# Side-chain changes in a minibinder against a XerD-like recombinase

The target was the tyrosine recombinase domain of a XerD-like protein from Streptococcus suis, a member of a family of enzymes that cut and rejoin DNA.

Target sequence: SVKKKLEREDLTLLFQESPWLEGQLIALLIAYLGLTPSEIAELTSQQVNLDFQVLTVEKGGAKRVLTLPKELIPYMESHLSGRYVFDKKGQTYSRQWFFNRLTEFVQSIGKPDWTAQKLREQYILKQIDEGKSLDQIAKQLGLKTSMSLEKFR

The starting design was a helical minibinder of 94 residues: MTKKQLYDWLSDNIRQYTKEEALLLMELALKKATKEWTDRKELKDLIEVLQELADKYLGGIGDKLKEALKEIKKEVEKGGNKAEEIFKRYFPNV

The two are predicted to dock like this:
Amino acid sequence: SVKKKLEREDLTLLFQESPWLEGQLIALLIAYLGLTPSEIAELTSQQVNLDFQVLTVEKGGAKRVLTLPKELIPYMESHLSGRYVFDKKGQTYSRQWFFNRLTEFVQSIGKPDWTAQKLREQYILKQIDEGKSLDQIAKQLGLKTSMSLEKFR
Amino acid sequence: MTKKQLYDWLSDNIRQYTKEEALLLMELALKKATKEWTDRKELKDLIEVLQELADKYLGGIGDKLKEALKEIKKEVEKGGNKAEEIFKRYFPNV
């Protein structure tokens, strides 16, 4: 197959004013932190500390720590009062709920093709452009090796 | 955050971590605090909490962090403003 140059999207569009606040935060968590919808669904308020500007993520019993970009803080502040960041009366929302919320938001900013996969690819590209090695990026994504990231070179 | 809140949050979050990930969390917390926290008492409280948790959870991999904490604590106690500069010297890649 033809190796296509991966396009960098203008991710500042994710900060456009929108009534779809949950989808907006979901998109930001994927694009700026590399989280999967599954990790986002399980993210508890106790895993986020705005004073330290950190967010911890659990995947498969293992935890990793990420720096919370400052620009995400205003979007996180209203989502820390329940057990989960996306809190359904102490329980998690379904995968379909996250898909629907994300779809609503990205459509509202004219980017219906910005799926969770696309946004996570943009996170990886941004890390590469910032000079991080594939091994560093793999750790940030919770991957055991960087082998799946070779396609982004 | 109170000293108890700092301790509770950090200790609760590191309980299931590897030593390497607990060290990274502590380094990131110290990085943010030395760069942007203006309340000297809160910064001193964090340093003391990190000293205790490093002793309790990290063993030898925490030795550089413990050295940094000692030097930063002295700077803060003097009323100095070089805490961020000291952090960057110990952890240029964090």
């Amino acid at each position: 197959s033809v190796k296509k140059k991966l396009e960098r999207e203008d991710l500042t569009l994710l900060f456009q004013e929108s009534p779809w606040l949950e989808g907006q935060l979901i998109a930001l968590l994927i694009a700026y932190l590399g989280l999967t919808p599954s990790e986002i669904a399980e993210l508890t308020s106790q895993q986020v500390n705005l004073d330290f500007q950190v967010l911890t993520v659990e995947k498969g019993g293992a935890k990793r720590v990420l720096t919370l970009p400052k620009e995400l803080i205003p979007y996180m502040e209203s989502h820390l009062s329940g057990r989960y960041v996306f809190d359904k009366k102490g329980q998690t929302y379904s995968r379909q709920w996250f898909f629907n919320r994300l779809t609503e938001f990205v459509q509202s900013i004219g980017k219906p093709d910005w799926t969770a996969q696309k946004l996570r690819e943009q996170y990886i590209l941004k890390q590469i452009d910032e000079g991080k090695s594939l091994d560093q990026i793999a750790k940030q994504l919770g991957l055991k090796t960087s082998m799946s990231l070779e396609k982004f070179r | 955050m109170t000293k108890k809140q700092l301790y509770d949050w950090l200790s609760d979050n590191i309980r299931q971590y590897t030593k390497e990930e607990a060290l990274l969390l502590m380094e990131l917390a110290l990085k943010k605090a030395t760069k942007e926290w203006t309340d000297r008492k809160e910064l001193k409280d964090l340093i003391e909490v990190l000293q205790e948790l490093a002793d309790k959870y990290l063993g030898g991999i925490g030795d550089k962090l413990k050295e940094a904490l000692k030097e930063i604590k002295k700077e803060v106690e003097k009323g100095g403003n070089k805490a961020e500069e000291i952090f960057k010297r110990y952890f240029p890649n964090v």

The site on the target included a loop bearing Asn49, Asp51, Phe52 and Gln53, and strands bearing Val54, Thr56, Lys63, Arg64 and Val65. Gln46 and Lys70 came from helical segments. The surface thus offered a mixture of nonpolar, polar and charged groups.

All structures and all shifts in binding described here were computed, and none was checked by experiment. Each trial made one change to the current lead, meaning the best design up to that point, and was judged against it.

## Trial 1: Lys32 to Thr

Lys32, in the binder's second helix, lay against Asp51, Phe52 and Gln53 of the target loop and formed a hydrogen bond with Gln53. The prediction was that changing it to Thr greatly strengthened binding, and this variant became the current lead.

Thr32 remained against Phe52 and Gln53 and now hydrogen-bonded to the backbone of Phe52. A short side chain probably suited this close approach, since it could reach the backbone while giving up less freedom of motion than lysine.

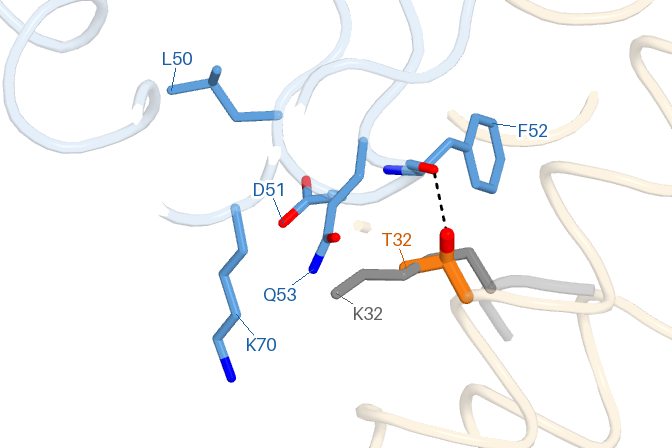
Lys32 to Thr, with the old side chain in gray, the new one in orange, and target residues including Asp51, Phe52 and Gln53 in blue. The close-ups each come from a single predicted structure, whose polar contacts are dashed; the text counts only contacts that most of the models share.

## Trial 2: Glu36 to Asp

Farther along the same helix, Glu36 formed a salt bridge with the target's Lys70. Shortening it to Asp deserved a look, because so modest a change severely impaired predicted binding. Glu36 was retained.

Asp36 still formed the salt bridge, so the contacts did not explain the loss. The longer glutamate may have reached Lys70 with better geometry.

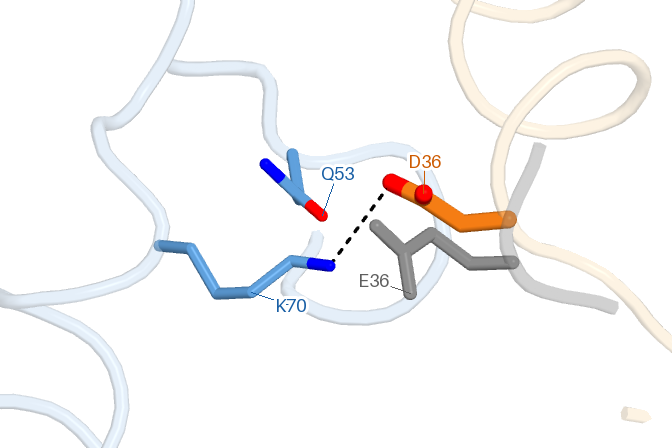
Glu36 to Asp, beside the target's Gln53 and Lys70.

## Trial 3: Ala29 to Gln

The methyl group of Ala29, also in the second helix, rested on the target's Phe52. Following its change to Gln, the complex was predicted to be far less stable, and the variant was set aside.

No reliable bound arrangement emerged, leaving no new contacts to inspect. A longer, polar side chain plausibly could not fit so close to the aromatic ring.

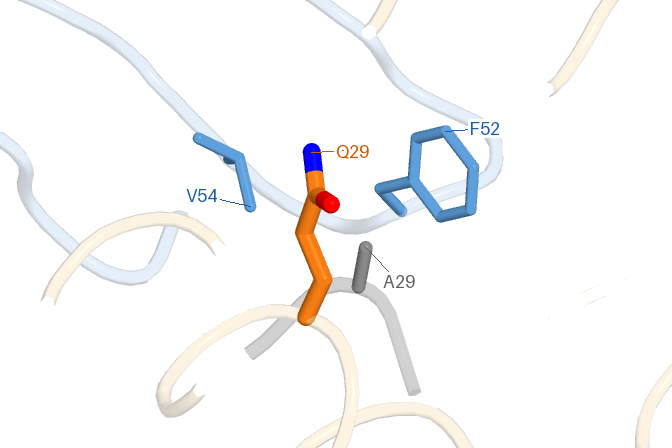
Ala29 to Gln, with the target's Phe52 and Val54.

## Trial 4: Trp9 to Gln

Trp9, in the binder's first helix, covered the target's Asn49, Phe52 and Val54 and hydrogen-bonded to the backbone of Gln46. For predicted binding, changing it to Gln was very harmful, so Trp9 stayed.

Gln9 formed a hydrogen bond with Asn49 but reproduced none of the ring's packing. Elsewhere, the binder's Trp37 stopped resting against target Asp51, while its Glu21 met target Lys63. These new contacts were apparently poor compensation for a broad aromatic surface and its backbone bond.

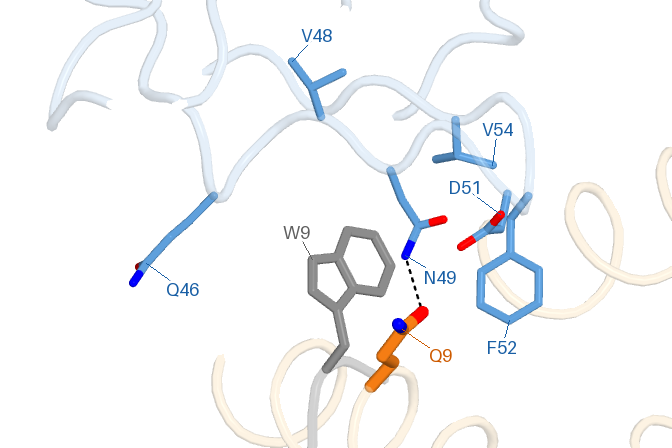
Trp9 to Gln, among the target's Gln46, Asn49, Phe52 and Val54.

## Trial 5: Leu25 to Lys

From the second helix, Leu25 contacted Val54 and Val65 on the target's strands. A binder carrying Lys here was expected to form a much less stable complex, and the change was dropped.

The variant could not be placed on the target with confidence. The likely difficulty was the cost of burying a charge against valines, which offer nothing to replace the water around it.

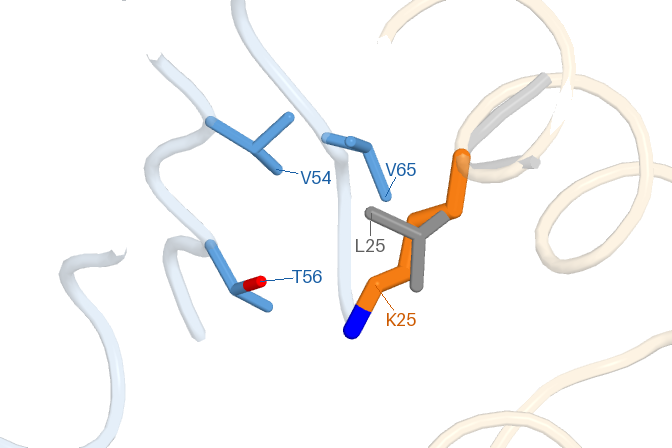
Leu25 to Lys, near the target's Val54, Thr56 and Val65.

## Trial 6: Leu25 to Phe

The same leucine, lying against target Val54 and Val65, was next changed to Phe. The calculations suggested much weaker binding, and Leu25 was kept.

Phe25 touched both valines, and new contacts arose between binder Glu21 and target Lys63 and between binder Leu28 and target Leu66. However, the binder's Trp9 lost both its bond to Gln46 and its contact with Val54, and its Met1 left Asp51. The larger ring seemed to displace the surrounding interface.

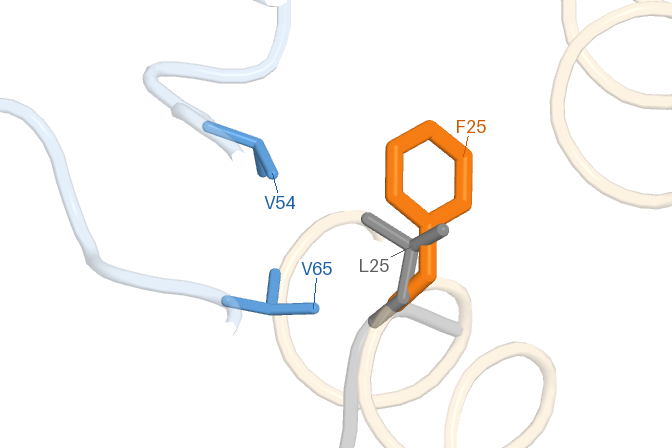
Leu25 to Phe, with the target's Val54 and Val65.

## Trial 7: Leu24 to Phe

The neighboring binder residue, Leu24, touched only Val65 of the target. Its change to Phe was instructive because predicted binding hardly moved. The current lead stood.

Phe24 also lay on Val65, which gained a contact with the binder's Tyr17 and lost one with its Leu28. Position 24 appeared to have more room than position 25, although filling it brought no clear benefit.

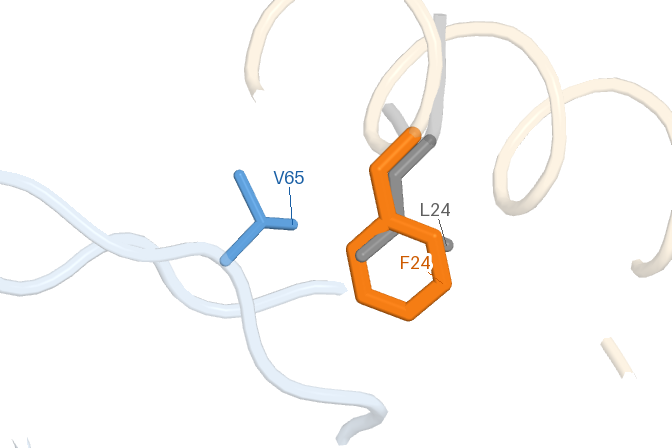
Leu24 to Phe, beside the target's Val65.

## Trial 8: Ala29 to Val

Binder Ala29, facing the target's Phe52, was changed to Val. After this change the modelled complex was less stable, and alanine remained.

Val29 still met Phe52, but the binder's Trp9 lost its bond to Gln46 and its Leu28 traded Val54 for Leu66 on the target. Binder Glu21 gained packing and a backbone hydrogen bond at target Lys63. The branched side chain probably nudged the helix into a poorer fit.

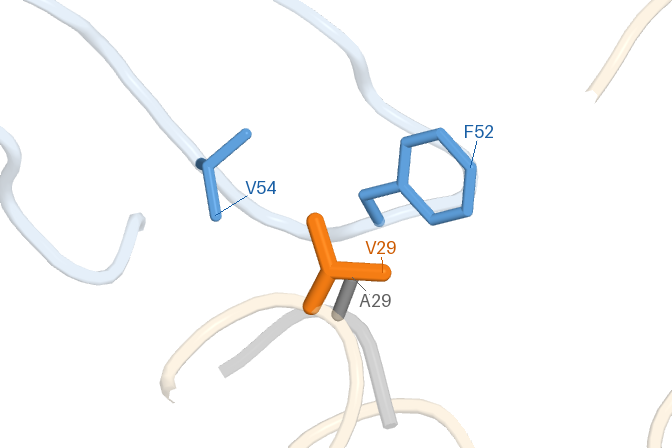
Ala29 to Val, near the target's Phe52 and Val54.

## Trial 9: Ala29 to Leu

Leu was then tried in place of the same alanine next to target Phe52. In terms of computed binding, the change was highly damaging, and it was not kept.

As with Gln, no dependable model of the complex was obtained. Polar and nonpolar replacements had both fared badly, and the smaller Val less so, which pointed to size as the main constraint.

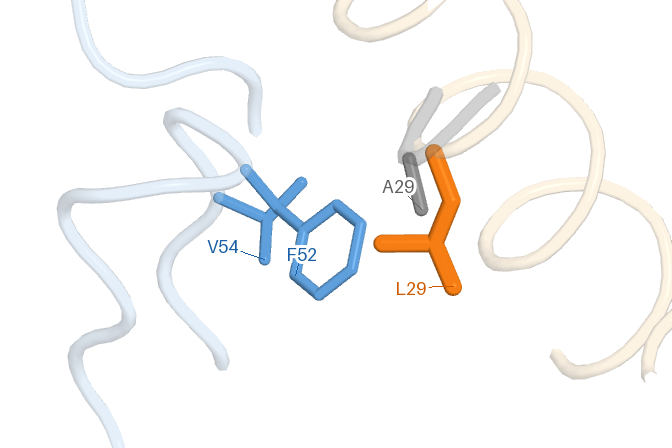
Ala29 to Leu, beside the target's Phe52 and Val54.

## Trial 10: Glu21 to Ser

Glu21, early in the second helix, only grazed the target's Lys63, Arg64 and Val65. With Ser in its place, the complex was expected to be about as stable as before, and the current lead was unchanged.

Ser21 had marginal contact with Lys63 and Val65, and the binder's Tyr17 came to rest on Val65. The glutamate apparently contributed little that could be lost.

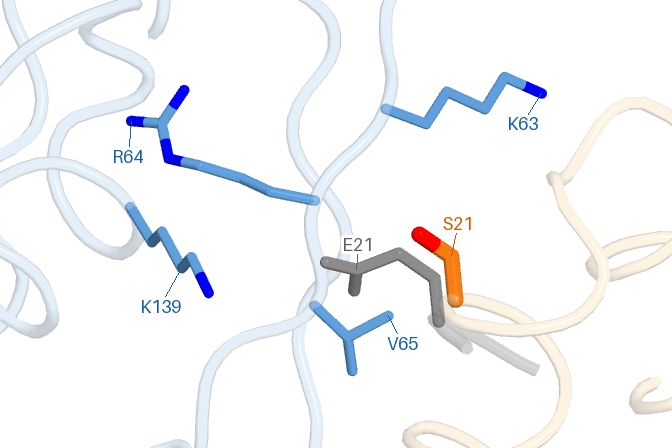
Glu21 to Ser, with the target's Lys63, Arg64, Val65 and Lys139.

## Trial 11: Trp9 to Leu

Binder Trp9, which spanned target Asn49, Phe52 and Val54 and bonded to the Gln46 backbone, was changed to Leu. The forecast was for greatly weakened binding, and tryptophan was retained.

Leu9 reached only Phe52. The binder's Tyr17 and Trp37 lost their packing against Thr56 and Asp51, respectively, though its Glu21 gained contact with Lys63. Together with the Gln variant, this suggested that neither a hydrogen bond nor nonpolar character alone could replace the large indole, which supplied both.

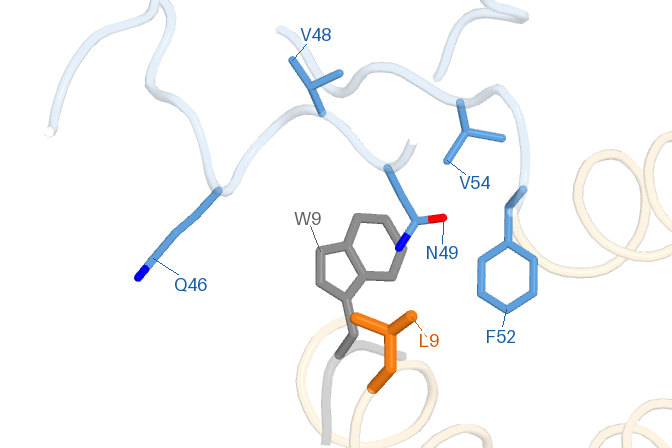
Trp9 to Leu, among the target's Gln46, Asn49, Phe52 and Val54.

## Trial 12: Arg15 to Lys

Arg15, in the binder's first helix, had no consistent contact with the target. Its change to Lys merited attention, because predicted binding improved. Lys15 joined Thr32 in the current lead.

Lys15 likewise made no lasting contact, and the only difference at the interface was that binder Trp9 no longer touched target Val54. The contacts therefore did not account for the gain, which may have arisen within the binder itself.

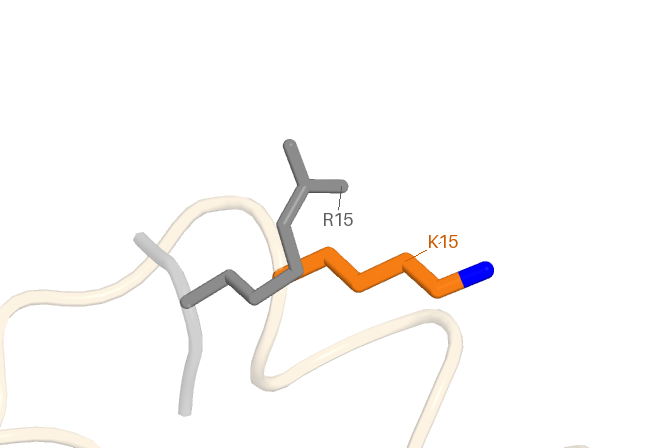
Arg15 to Lys, with no target residue near enough to be drawn.

## Trial 13: Leu10 to Ala

Leu10, in the first helix, was among the binder side chains gathered around the target's Phe52. Once it was trimmed to Ala, the predicted complex was far less stable, and the change was discarded.

Ala10 no longer engaged the target. The binder's Trp9 lost its bond to Gln46 and its Leu24 parted from Val65, although its Gln16 gained a hydrogen bond to Lys63. Removing the leucine probably left a gap beside Phe52 and loosened the adjacent tryptophan.

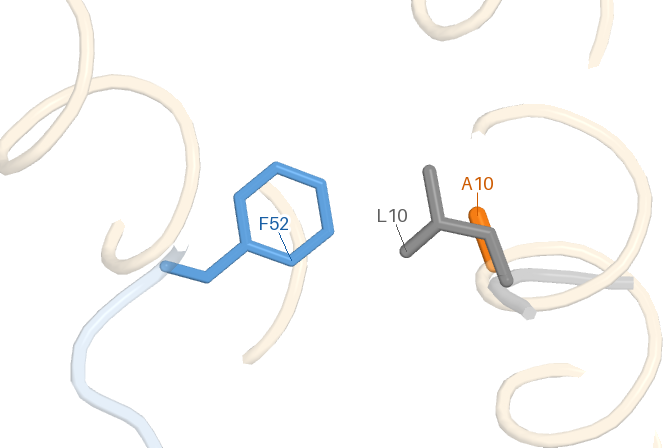
Leu10 to Ala, beside the target's Phe52.

## Trial 14: Asp12 to Asn

Asp12, also in the first helix, lay just within reach of the target's Gln46. For predicted binding, its change to Asn was of little consequence, and it was not carried forward.

Asn12 brushed Gln46 just as lightly. Because these residues are similar in shape, the result implied that the negative charge mattered little at this edge of the interface.

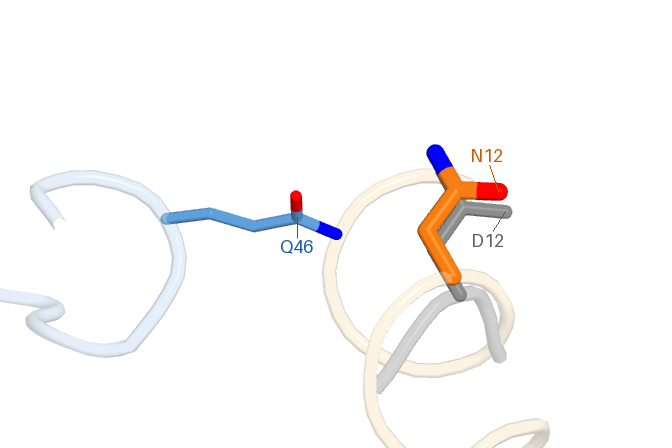
Asp12 to Asn, near the target's Gln46.

## Trial 15: Leu25 to Phe, alongside Lys15

Binder Leu25, still against target Val54 and Val65, was changed to Phe in the lead that now carried Lys15. With this substitution the complex was expected to be far less stable, so leucine stayed.

Phe25 contacted both valines, and binder Gln16 gained packing against target Lys63, but the bond from binder Trp9 to the Gln46 backbone was again lost. Its loss in both backgrounds supported the idea that bulk at position 25 disturbed the seating of the first helix.

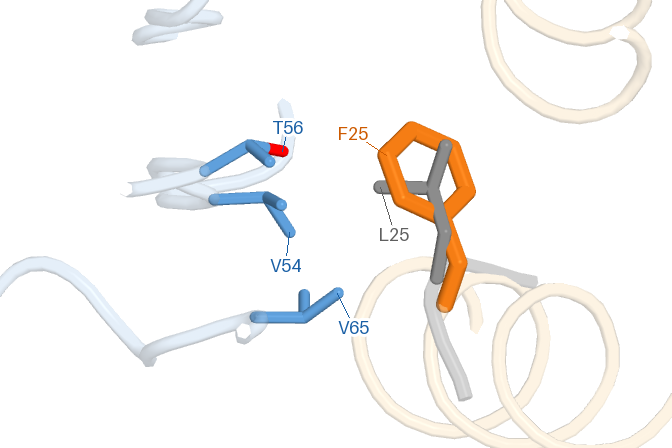
Leu25 to Phe, with the target's Val54, Thr56 and Val65.

## Trial 16: Tyr17 to Met

Tyr17, in the loop after the binder's first helix, lay against the target's Thr56 and Lys63 and hydrogen-bonded to Thr56. The calculations indicated that changing it to Met strengthened binding, and Met17 entered the current lead.

Met17 kept the packing without the hydrogen bond. The binder's Asn13 now bonded to Thr56 and Lys63, and its Trp9 regained Val54, while its Leu25 left Val54 and its Gln16 lost a backbone bond to Lys63. The slimmer, flexible methionine may have let Asn13 take over the polar role.

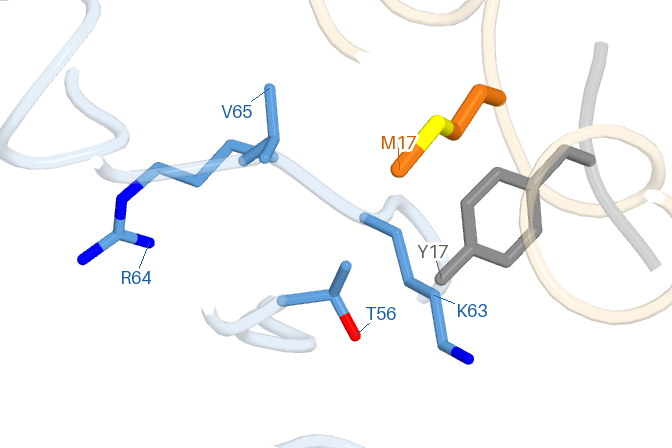
Tyr17 to Met, among the target's Thr56, Lys63, Arg64 and Val65.

## Trial 17: Glu21 to Trp

In the current lead, Glu21 now rested on the target's Arg64 and Val65 and hydrogen-bonded to the Val65 backbone. Its change to Trp was notable for leaving predicted binding about the same, and it was not adopted.

Trp21 lacked the hydrogen bond but touched Arg64, Val65 and also target Lys139. Since Ser had been tolerated too, this position seemed fairly indifferent to size and charge.

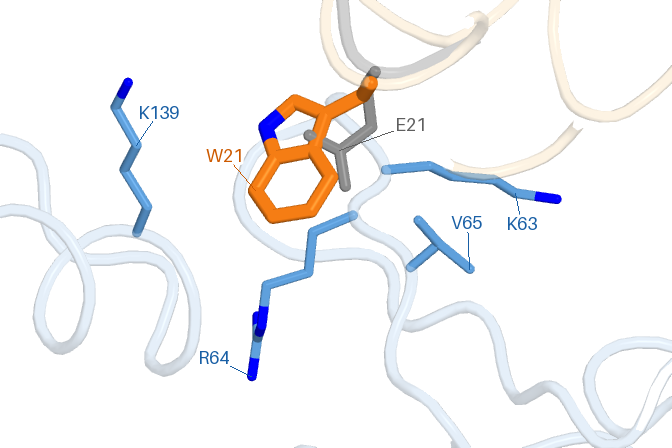
Glu21 to Trp, near the target's Lys63, Arg64, Val65 and Lys139.

## The resulting design

The best design overall combined Lys32 to Thr, Arg15 to Lys and Tyr17 to Met. It was predicted to bind far better than the starting design, and its interface was modelled with confidence.

Final sequence: MTKKQLYDWLSDNIKQMTKEEALLLMELALKTATKEWTDRKELKDLIEVLQELADKYLGGIGDKLKEALKEIKKEVEKGGNKAEEIFKRYFPNV

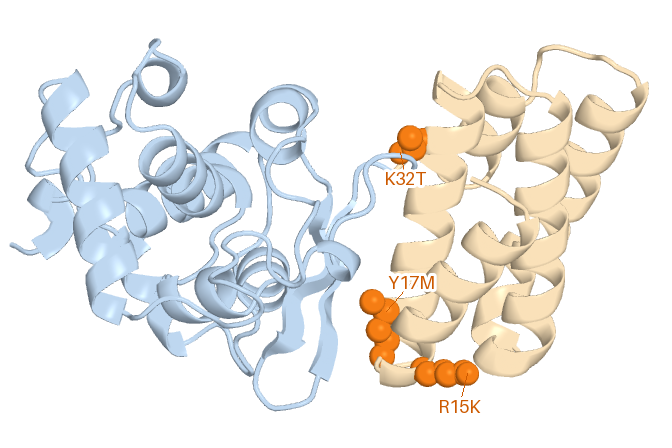
The whole final complex, with the target in pale blue, the binder in pale orange, and the side chains that differ from the start as orange spheres.

## What the predictions favored at this site

The predictions favored a close nonpolar enclosure for the target's Phe52, formed by binder Leu6, Trp9, Leu10, Ala29, Thr32, Trp37 and Leu46. Among the positions tested, 9 called for a large aromatic group able to donate a hydrogen bond, 10 for the bulk of leucine, and 29 for a side chain as small as alanine. Beside them, a short hydroxyl-bearing residue at 32 suited the target's loop backbone, and glutamate at 36 was much preferred to aspartate opposite Lys70.

Over the target's strands, the favored binder placed Leu24, Leu25 and Leu28 on the patch formed by Val54 and Val65. Methionine was preferred at 17, with Asn13 supplying hydrogen bonds to target Thr56 and Lys63. Lysine was preferred at binder position 15 for no evident structural reason, and positions 12, 21 and 24 tolerated the replacements tried.

The changes to avoid, according to the predictions, were enlarging Ala29, shrinking Trp9, Leu10 or Glu36, and putting a positive charge or an aromatic ring in place of Leu25.